Mutations in an antibody Fv directed at a Burkholderiaceae VOC domain-containing protein

Target, the VOC domain-containing protein: MTHDQPDAPTWRFDHLNVSAGGRQVLDGFFGDIMGLRPGYRPPFPFPGAWLYAGDQAVIHAVDDARLDAQAGDLQVGHIAFRSDGPAAPVIEQLRNSPYPFRVARVPADSTLQIFVMLPGGLVIELDMPDDGAAGDYQYGTGQTAPAQRDFKPR

Starting Fv, with heavy (HC) and light (LC) chains each numbered sequentially: VH: EVQLVQSGAEVKKPGESLKISCQAFGYEDWLAFFEWIRQMPGQGLEWIGLISLFEEITNYNENFKGQATLSADKSSSTAYLQWSSLKASDTAMYFCARDGDDGDYFLIFEYWGQGTMVTVSS VL: DVVMTQTPLSLPVTPGEPASISCTSGQSLLDKNGENFLHWYLQKPGQSPKLLIYKASNRLSGVPDRFSGSGSGTDFTLKISRVEAEDVGVYFCSQFLSHPVTFGQGTKLEIK

Here is the predicted structure of the unmutated complex.
Amino acid sequence: MTHDQPDAPTWRFDHLNVSAGGRQVLDGFFGDIMGLRPGYRPPFPFPGAWLYAGDQAVIHAVDDARLDAQAGDLQVGHIAFRSDGPAAPVIEQLRNSPYPFRVARVPADSTLQIFVMLPGGLVIELDMPDDGAAGDYQYGTGQTAPAQRDFKPR
Amino acid sequence: EVQLVQSGAEVKKPGESLKISCQAFGYEDWLAFFEWIRQMPGQGLEWIGLISLFEEITNYNENFKGQATLSADKSSSTAYLQWSSLKASDTAMYFCARDGDDGDYFLIFEYWGQGTMVTVSS
Amino acid sequence: DVVMTQTPLSLPVTPGEPASISCTSGQSLLDKNGENFLHWYLQKPGQSPKLLIYKASNRLSGVPDRFSGSGSGTDFTLKISRVEAEDVGVYFCSQFLSHPVTFGQGTKLEIK
């Protein structure tokens, strides 16, 4: 049963996620050249930085020890979109889709992250207000509604 | 229900390296983090670090950087703790743990492995 | 690192009597949403630690209701209303608001 069906959510581009071996390129390019500034970052259990253009964190960096810190290597992680619409209908559509997905809650925040894996390994993050829909199910394998115990990693 | 099964006990000499494993069975979550905690004999718990299974995102306790290395094999749902150049003071029970499966990042250690006893003696 | 201090470190209790364990954090464990990032674990003899209480006051499913957690900010309490023999072991508080995750020293609960 769905309570809010008729219209597709309105999406806007939200941020680029990058993996970083070191902070110097983040400061030099995003900071000095693009004028982005570090700001509040929710207390994720792994280190990183959020870089702001005005009030919006447009670059979400995660420290990645596999990357060369001295060279300041960067890699694109994923791209993210945001909507103010309800998450539950989107999650239901994903359960009925061929796309594997995961739902997570931003720590100390009322935002859901919906990670969708597309063919070829491209990951899209969909950020939406937390409406309670993700409490019972955190996954989809694309073709089968997941049961918590029966989900397999591949 | 997730179950974590660790590799067996090891007896090592100072200077040797260690690699122990923690394999998850049952339910897989590519967002899940494997956590490593050690407990020296008769003492409390020390957090070593975490690694995510899919992305291999890591975070290390500063006290163990340069000694501990975490890795993962997502095809077998297995996390590894490597320890270089063991000392007698590294004698401890080593546990792996995972967060719950409710979509929250690393808020609780809900599932624990049985522990791997590592004894370092000459 | 956030220092977690438990008292008492040793707690002998007569079966049927209440027990109380205190945990004090070197800094506030409240997040922006008013949740306390403080957990309680029990390690029974010869076993791995097991989660009892998460976010200060929430019992994990299957934990008896004689266990309760309370407190906020820097001061937290685990209470056992009527200690049973199966409750023996070492109780740890833990914080995860700030990394590294840190634990209290442990409180050894024994039946006297």
């Amino acid at each position: 049963m769905t309570h809010d069906q008729p219209d597709a959510p309105t999406w806007r581009f939200d941020h680029l996620n990058v993996s970083a071996g070191g902070r110097q390129v983040l400061d030099g390019f995003f900071g000095d050249i693009m004028g982005l500034r570090p700001g509040y970052r929710p207390p994720f259990p792994f280190p990183g930085a959020w870089l702001y253009a005005g009030d919006q964190a447009v670059i979400h960096a995660v420290d990645d020890a596999r990357l060369d810190a001295q060279a300041g290597d960067l890699q694109v992680g994923h791209i993210a979109f945001r909507s103010d619409g309800p998450a539950a209908p989107v999650i239901e559509q994903l359960r009925n889709s061929p796309y594997p997905f995961r739902v997570a809650r931003v720590p100390a925040d009322s935002t859901l992250q919906i990670f969708v894996m597309l063919p070829g390994g491209l990951v899209i993050e969909l950020d939406m207000p937390d409406d309670g829909a993700a409490g019972d199910y955190q996954y989809g394998t694309g073709q089968t509604a997941p049961a918590q115990r029966d989900f397999k990693p591949r | 229900e997730v179950q974590l099964v660790q590799s067996g006990a090891e007896v090592k000499k100072p200077g040797e390296s260690l690699k122990i494993s923690c394999q998850a069975f049952g339910y897989e979550d590519w967002l899940a983090f494997f956590e490593w905690i050690r407990q020296m004999p008769g003492q409390g718990l020390e957090w070593i670090g975490l690694i995510s299974l899919f992305e291999e995102i890591t975070n290390y306790n500063e006290n163990f950087k340069g000694q501990a290395t975490l890795s993962a094999d997502k095809s077998s749902s297995t996390a590894y703790l490597q320890w270089s150049s063991l000392k007698a003071s590294d004698t401890a029970m080593y546990f792996c743990a995972r967060d719950g499966d409710d979509g929250d990042y690393f808020l609780i250690f809900e599932y624990w492995g049985q522990g791997t006893m590592v004894t370092v003696s000459s | 690192d956030v220092v977690m201090t438990q008292t008492p470190l040793s707690l002998p209790v007569t079966p049927g009597e209440p027990a109380s364990i205190s945990c004090t954090s070197g800094q506030s464990l409240l997040d922006k949403n008013g949740e306390n990032f403080l957990h309680w674990y029990l390690q029974k003899p010869g076993q791995s630690p097991k989660l009892l209480i998460y976010k200060a006051s929430n019992r994990l499913s299957g934990v008896p209701d004689r266990f309760s957690g309370s407190g906020s900010g820097t001061d937290f309490t685990l209470k056992i209303s009527r200690v049973e023999a199966e409750d023996v072991g070492v109780y740890f508080c833990s914080q995860f608001l700030s990394h590294p995750v840190t634990f209290g020293q442990g409180t050894k609960l024994e039946i006297k």

All structures and binding effects are computed rather than measured, and may be mistaken.

Trial 1. After mutation of HC tyrosine 105 to phenylalanine, the binder is predicted to show a large loss in affinity relative to the starting design. In CDR-H3, Tyr105 lies against target Phe44, Pro45, Ala104, Arg105 and Pro107 and hydrogen bonds to Gln113. The variant cannot be reliably placed on the target. Only the hydroxyl is removed, which suggests that its hydrogen bond anchors the ring.

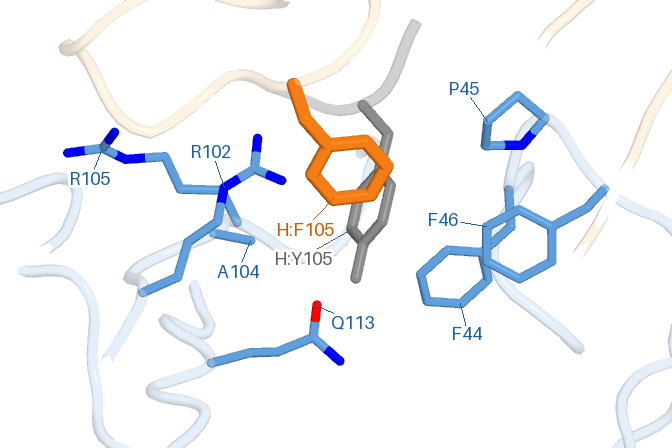
HC Tyr105 to Phe near target Phe44, Pro45, Arg105 and Gln113, with the old side chain gray, the new one orange and target residues blue. In every panel, a dashed line is a polar contact in that particular model; the text counts only contacts that most of the models share.

Trial 2. Changing HC glycine 26 to leucine and HC aspartate 29 to glutamate likely leaves binding neither tighter nor looser than in the current lead, still the starting design. Neither new CDR-H1 residue keeps a stable contact, so the salt bridge from Asp29 to target Arg102 disappears. The binder shifts, and HC Glu28 meets target Tyr139, which may compensate. Both mutations are dropped.

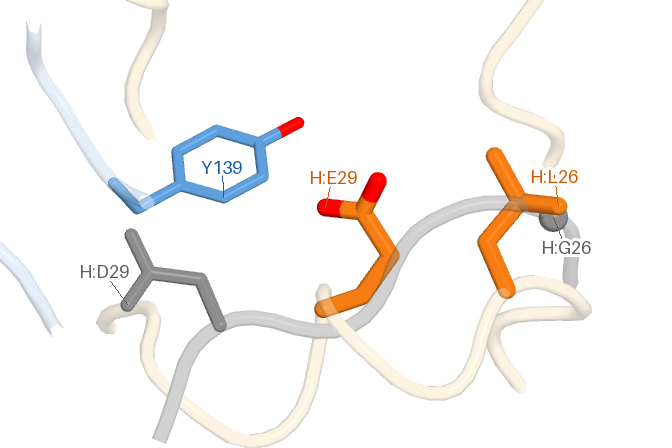
HC Gly26 to Leu and Asp29 to Glu with target Tyr139, the old binder superposed on the new placement.

Trial 3. For HC glutamate 28 to histidine with HC tyrosine 105 to threonine, the affinity prediction is a steep decline from the current lead. Glu28 in CDR-H1 originally rests on target Phe151, but the variant has no dependable binding geometry. Threonine is probably too short to replace the tyrosine ring and reach target Gln113, although the histidine may also contribute.

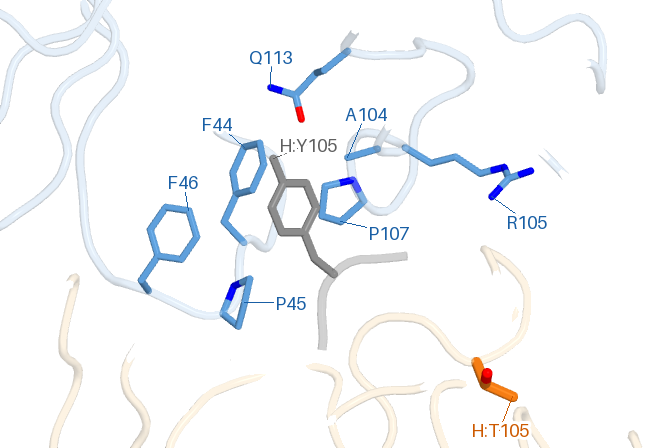
HC Tyr105 to Thr, overlaid on the earlier complex, near target Phe44, Pro45, Pro107 and Gln113.

Trial 4. Mutating LC lysine 32 to arginine should make binding no different. Both long, positively charged side chains lie against target Tyr40 from CDR-L1, and the lead keeps lysine.

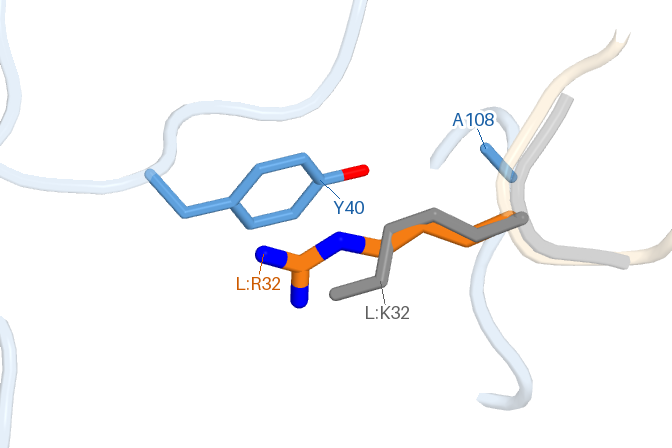
LC Lys32 to Arg beside target Tyr40 and Ala108.

Trial 5. After mutation of HC aspartate 101 to asparagine, the binder is expected to match the current lead in affinity. Asp101 in CDR-H3 has no consistent partner, whereas asparagine hydrogen bonds to target Arg102. HC Trp30 loses contact with that same arginine, perhaps cancelling the benefit. Aspartate stays.

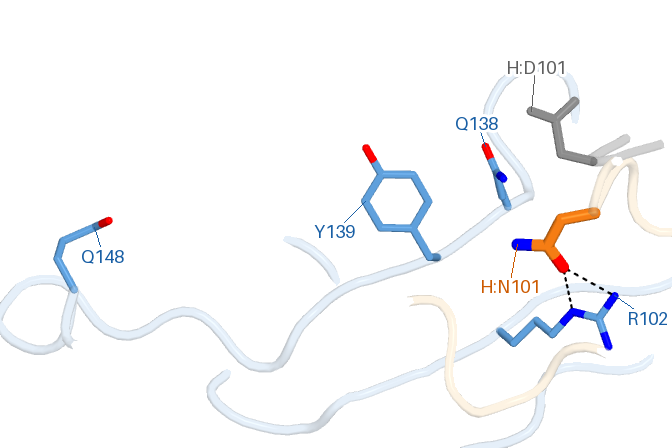
HC Asp101 to Asn near target Arg102, Tyr139 and Gln148.

Trial 6. Changing HC serine 52 to glutamine and LC proline 100 to threonine likely makes the Fv a tighter binder, and this variant becomes the current lead. Neither position, in CDR-H2 and CDR-L3 respectively, holds a lasting target contact before or after. The binder repositions, bringing HC Asp102, Ile108 and Glu110 onto target Tyr139, while HC Leu50 and LC His99 leave Pro45 and LC Lys32 leaves Tyr40. The effect seems indirect, perhaps through loop shape, and cannot be assigned to either mutation alone.

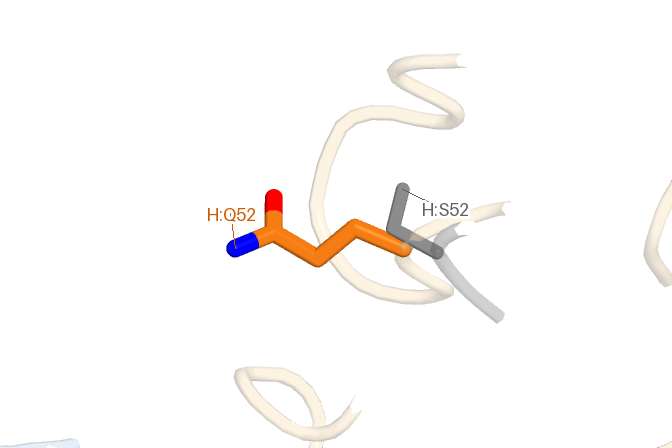
HC Ser52 to Gln, with no target residue near enough to be shown.

Trial 7. For HC aspartate 29 to alanine with HC glycine 100 to asparagine, the affinity prediction is a decline from the current lead. Alanine gives up the salt bridge to target Arg102. In CDR-H3, Gly100 only grazes target Tyr137 and Tyr139, whereas asparagine lies against both and hydrogen bonds to Tyr137. The lost charge pair or reduced loop flexibility may outweigh these additions, and neither mutation is kept.

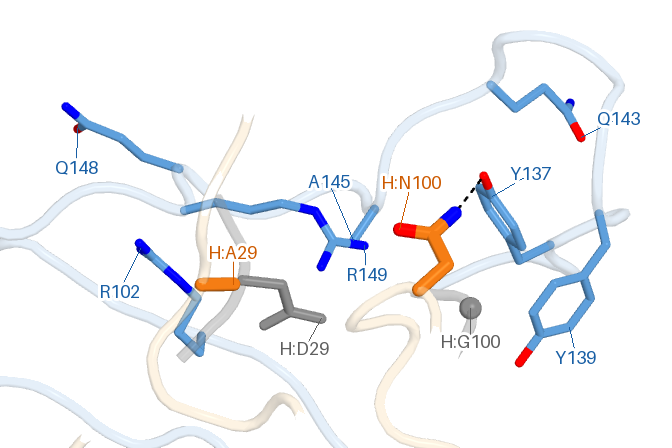
HC Asp29 to Ala and Gly100 to Asn near target Arg102, Tyr137 and Tyr139.

Trial 8. Mutating HC aspartate 102 to glycine should make binding tighter, and the change joins the current lead. Asp102 contacts target Tyr137 and Tyr139 and hydrogen bonds to the latter, while glycine merely brushes target Arg102. However, HC Asp104 trades its salt bridge with target Arg105 for a hydrogen bond to Tyr139, and HC Glu1 gains a backbone hydrogen bond to target Gly142. Glycine plausibly lets the acidic CDR-H3 loop settle more favorably, so removing a contacting side chain can help.

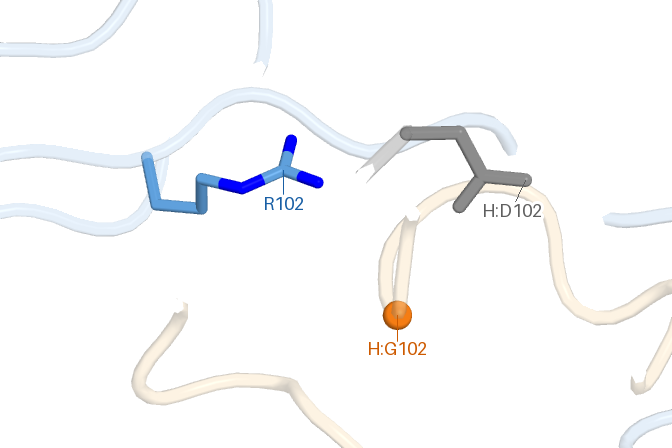
HC Asp102 to Gly with target Arg102, the old binder superposed on the new placement.

Trial 9. After mutation of LC tyrosine 54 to arginine, the binder is predicted to lose much affinity relative to the current lead. This framework tyrosine sits against target Tyr139, where arginine finds no stable contact. The binder moves, separating HC Glu1, Tyr27 and Asp101 from target Gly142, Thr144 and Tyr137, respectively. The aromatic pairing appears to hold this whole target loop in place.

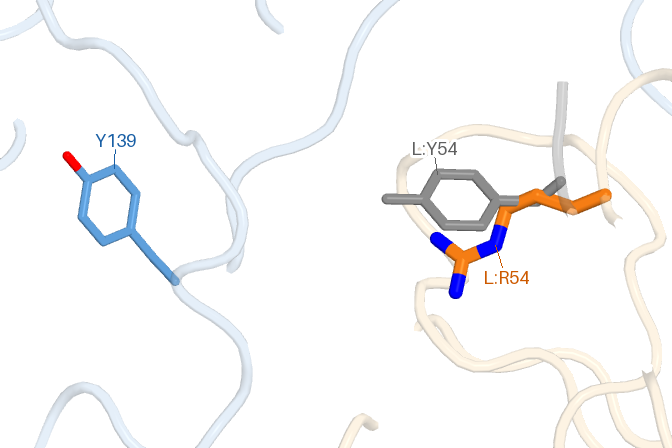
LC Tyr54 to Arg beside target Tyr139.

Trial 10. Changing HC tyrosine 111 to arginine likely makes the Fv a far looser binder than the current lead. A hydrogen bond from the end of CDR-H3 to target Tyr137 gives way to a salt bridge with target Asp150. HC Asp101 also loses the salt bridge it has acquired with target Arg102, and HC Glu1 releases Gly142. The new charge pair apparently cannot repay these losses.

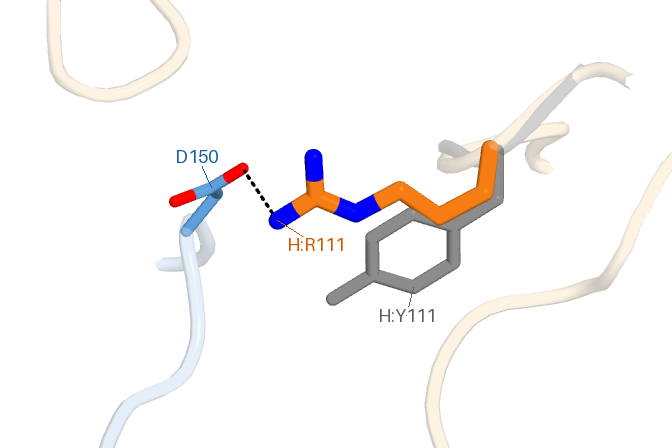
HC Tyr111 to Arg with target Asp150, the old binder superposed on the new placement.

Trial 11. For HC isoleucine 57 to leucine, the affinity prediction is no real departure from the current lead. Either isomer in CDR-H2 covers target Phe46 and Val62, suggesting that this greasy patch is indifferent to where the side chain branches. Isoleucine is retained.

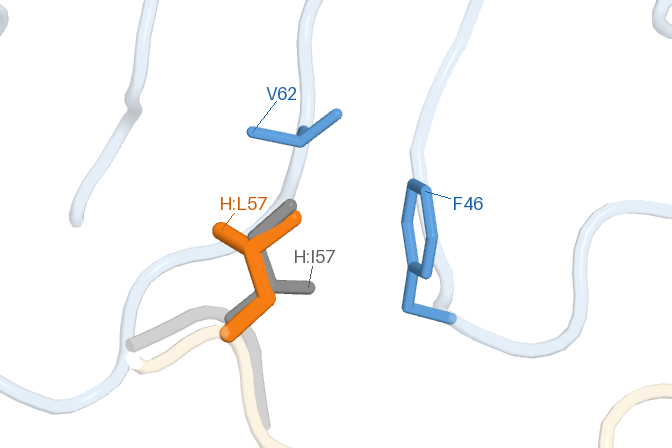
HC Ile57 to Leu against target Phe46 and Val62.

Trial 12. Mutating HC threonine 58 to valine and HC glycine 100 to threonine should make binding weaker. Position 58 in CDR-H2 only skims the target, near Ala65, in both forms. Thr100 presses on target Tyr137, while HC Tyr111 loses its hydrogen bond to that residue and LC Asn33 loses one to the target Asp109 backbone. With trial 7, this hints that a side chain at position 100 disturbs its neighbors, although neither trial isolates it.

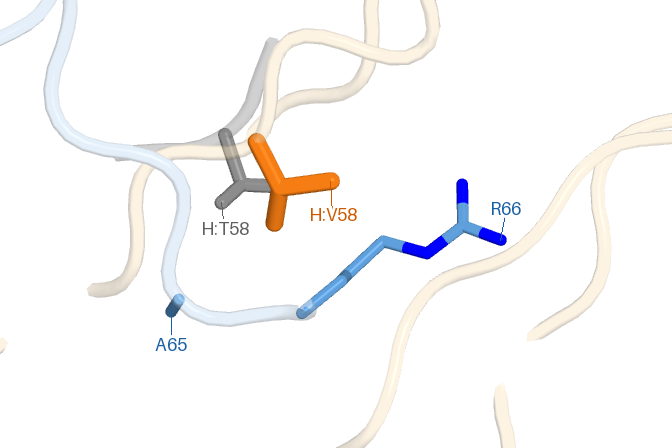
HC Thr58 to Val near target Ala65 and Arg66.

Trial 13. After mutation of HC tyrosine 105 to lysine and LC leucine 60 to tyrosine, the binder is expected to fall far below the current lead in affinity. Tyr105 loses its ring contacts and its bond to target Gln113, and the CDR-L2 contact of Leu60 with target Tyr139 and Gly140 vanishes as the binder shifts. Lysine, like phenylalanine and threonine, lacks the hydroxyl-bearing ring this site seems to need, so the cost of the LC change is unknown.

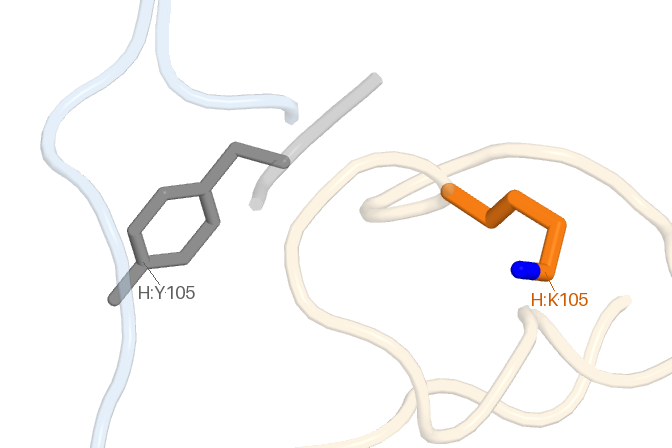
HC Tyr105 to Lys, the old binder superposed on the new placement, with no target residue in range.

Trial 14. Changing HC glutamate 56 to glutamine and LC phenylalanine 96 to leucine likely makes the Fv a much looser binder than the current lead. Glutamine in CDR-H2 still touches target Arg66 but cannot form the salt bridge, and leucine in CDR-L3 meets target Pro45 without an aromatic face. The binder shifts, and HC contacts with target Arg102, Gly142 and Thr144 break. Either mutation could be responsible.

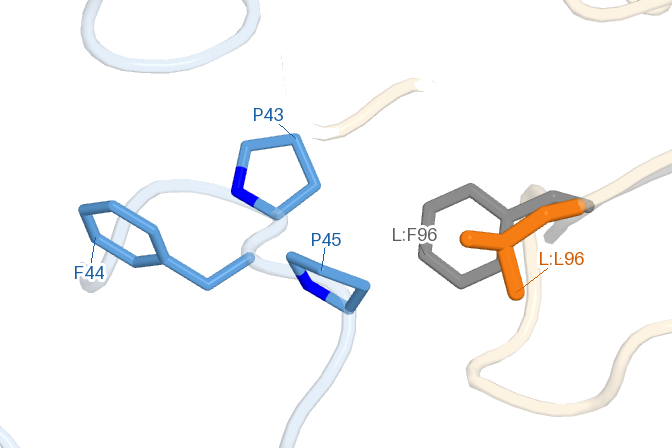
LC Phe96 to Leu near target Pro43, Phe44 and Pro45.

The best design is that of trial 8, combining HC serine 52 to glutamine, HC aspartate 102 to glycine and LC proline 100 to threonine. It is predicted to bind far better than the starting design, with a confidently modelled interface.

Final Fv: VH: EVQLVQSGAEVKKPGESLKISCQAFGYEDWLAFFEWIRQMPGQGLEWIGLIQLFEEITNYNENFKGQATLSADKSSSTAYLQWSSLKASDTAMYFCARDGDGGDYFLIFEYWGQGTMVTVSS VL: DVVMTQTPLSLPVTPGEPASISCTSGQSLLDKNGENFLHWYLQKPGQSPKLLIYKASNRLSGVPDRFSGSGSGTDFTLKISRVEAEDVGVYFCSQFLSHTVTFGQGTKLEIK

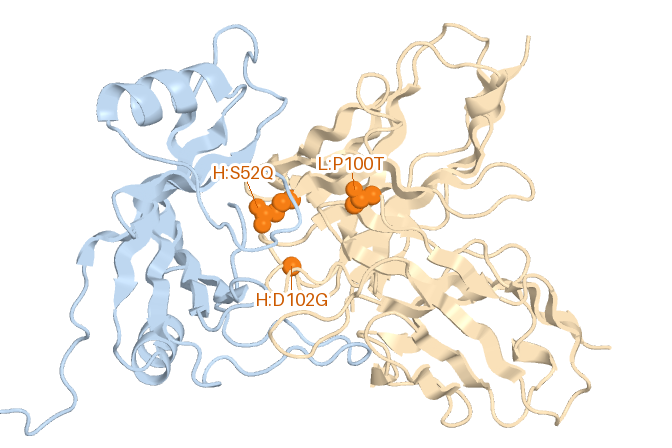
The final complex, with the target pale blue, the binder pale orange and side chains that differ from the start as orange spheres.

The predictions favor tyrosine at HC 105, with its ring against target Phe44 and Pro45 and its hydroxyl at Gln113. They also favor enclosing target Tyr137 and Tyr139 with tyrosines at LC 54 and HC 111, supported by HC Asp104, Ile108 and Glu110 and LC Leu60. Glycine is preferred at HC 102 and possibly HC 100, and HC Gln52 and LC Thr100 are supported as a pair.

Elsewhere, the modelled interface sets hydrophobic side chains against hydrophobic patches: HC Trp30 on target Phe115 and Met117, HC Phe33 and LC Phe96 on Pro45, and isoleucine or leucine at HC 57 on Phe46 and Val62. Acids face the target's arginines, with HC Asp29 and Asp101 at Arg102 and HC Glu56 at Arg66, although none is individually shown to be essential. The predictions argue against replacing HC Tyr105, putting arginine at LC 54 or HC 111, removing the HC 56 charge and LC 96 ring together, or gaining one local contact at the expense of the network around target Tyr137 and Tyr139.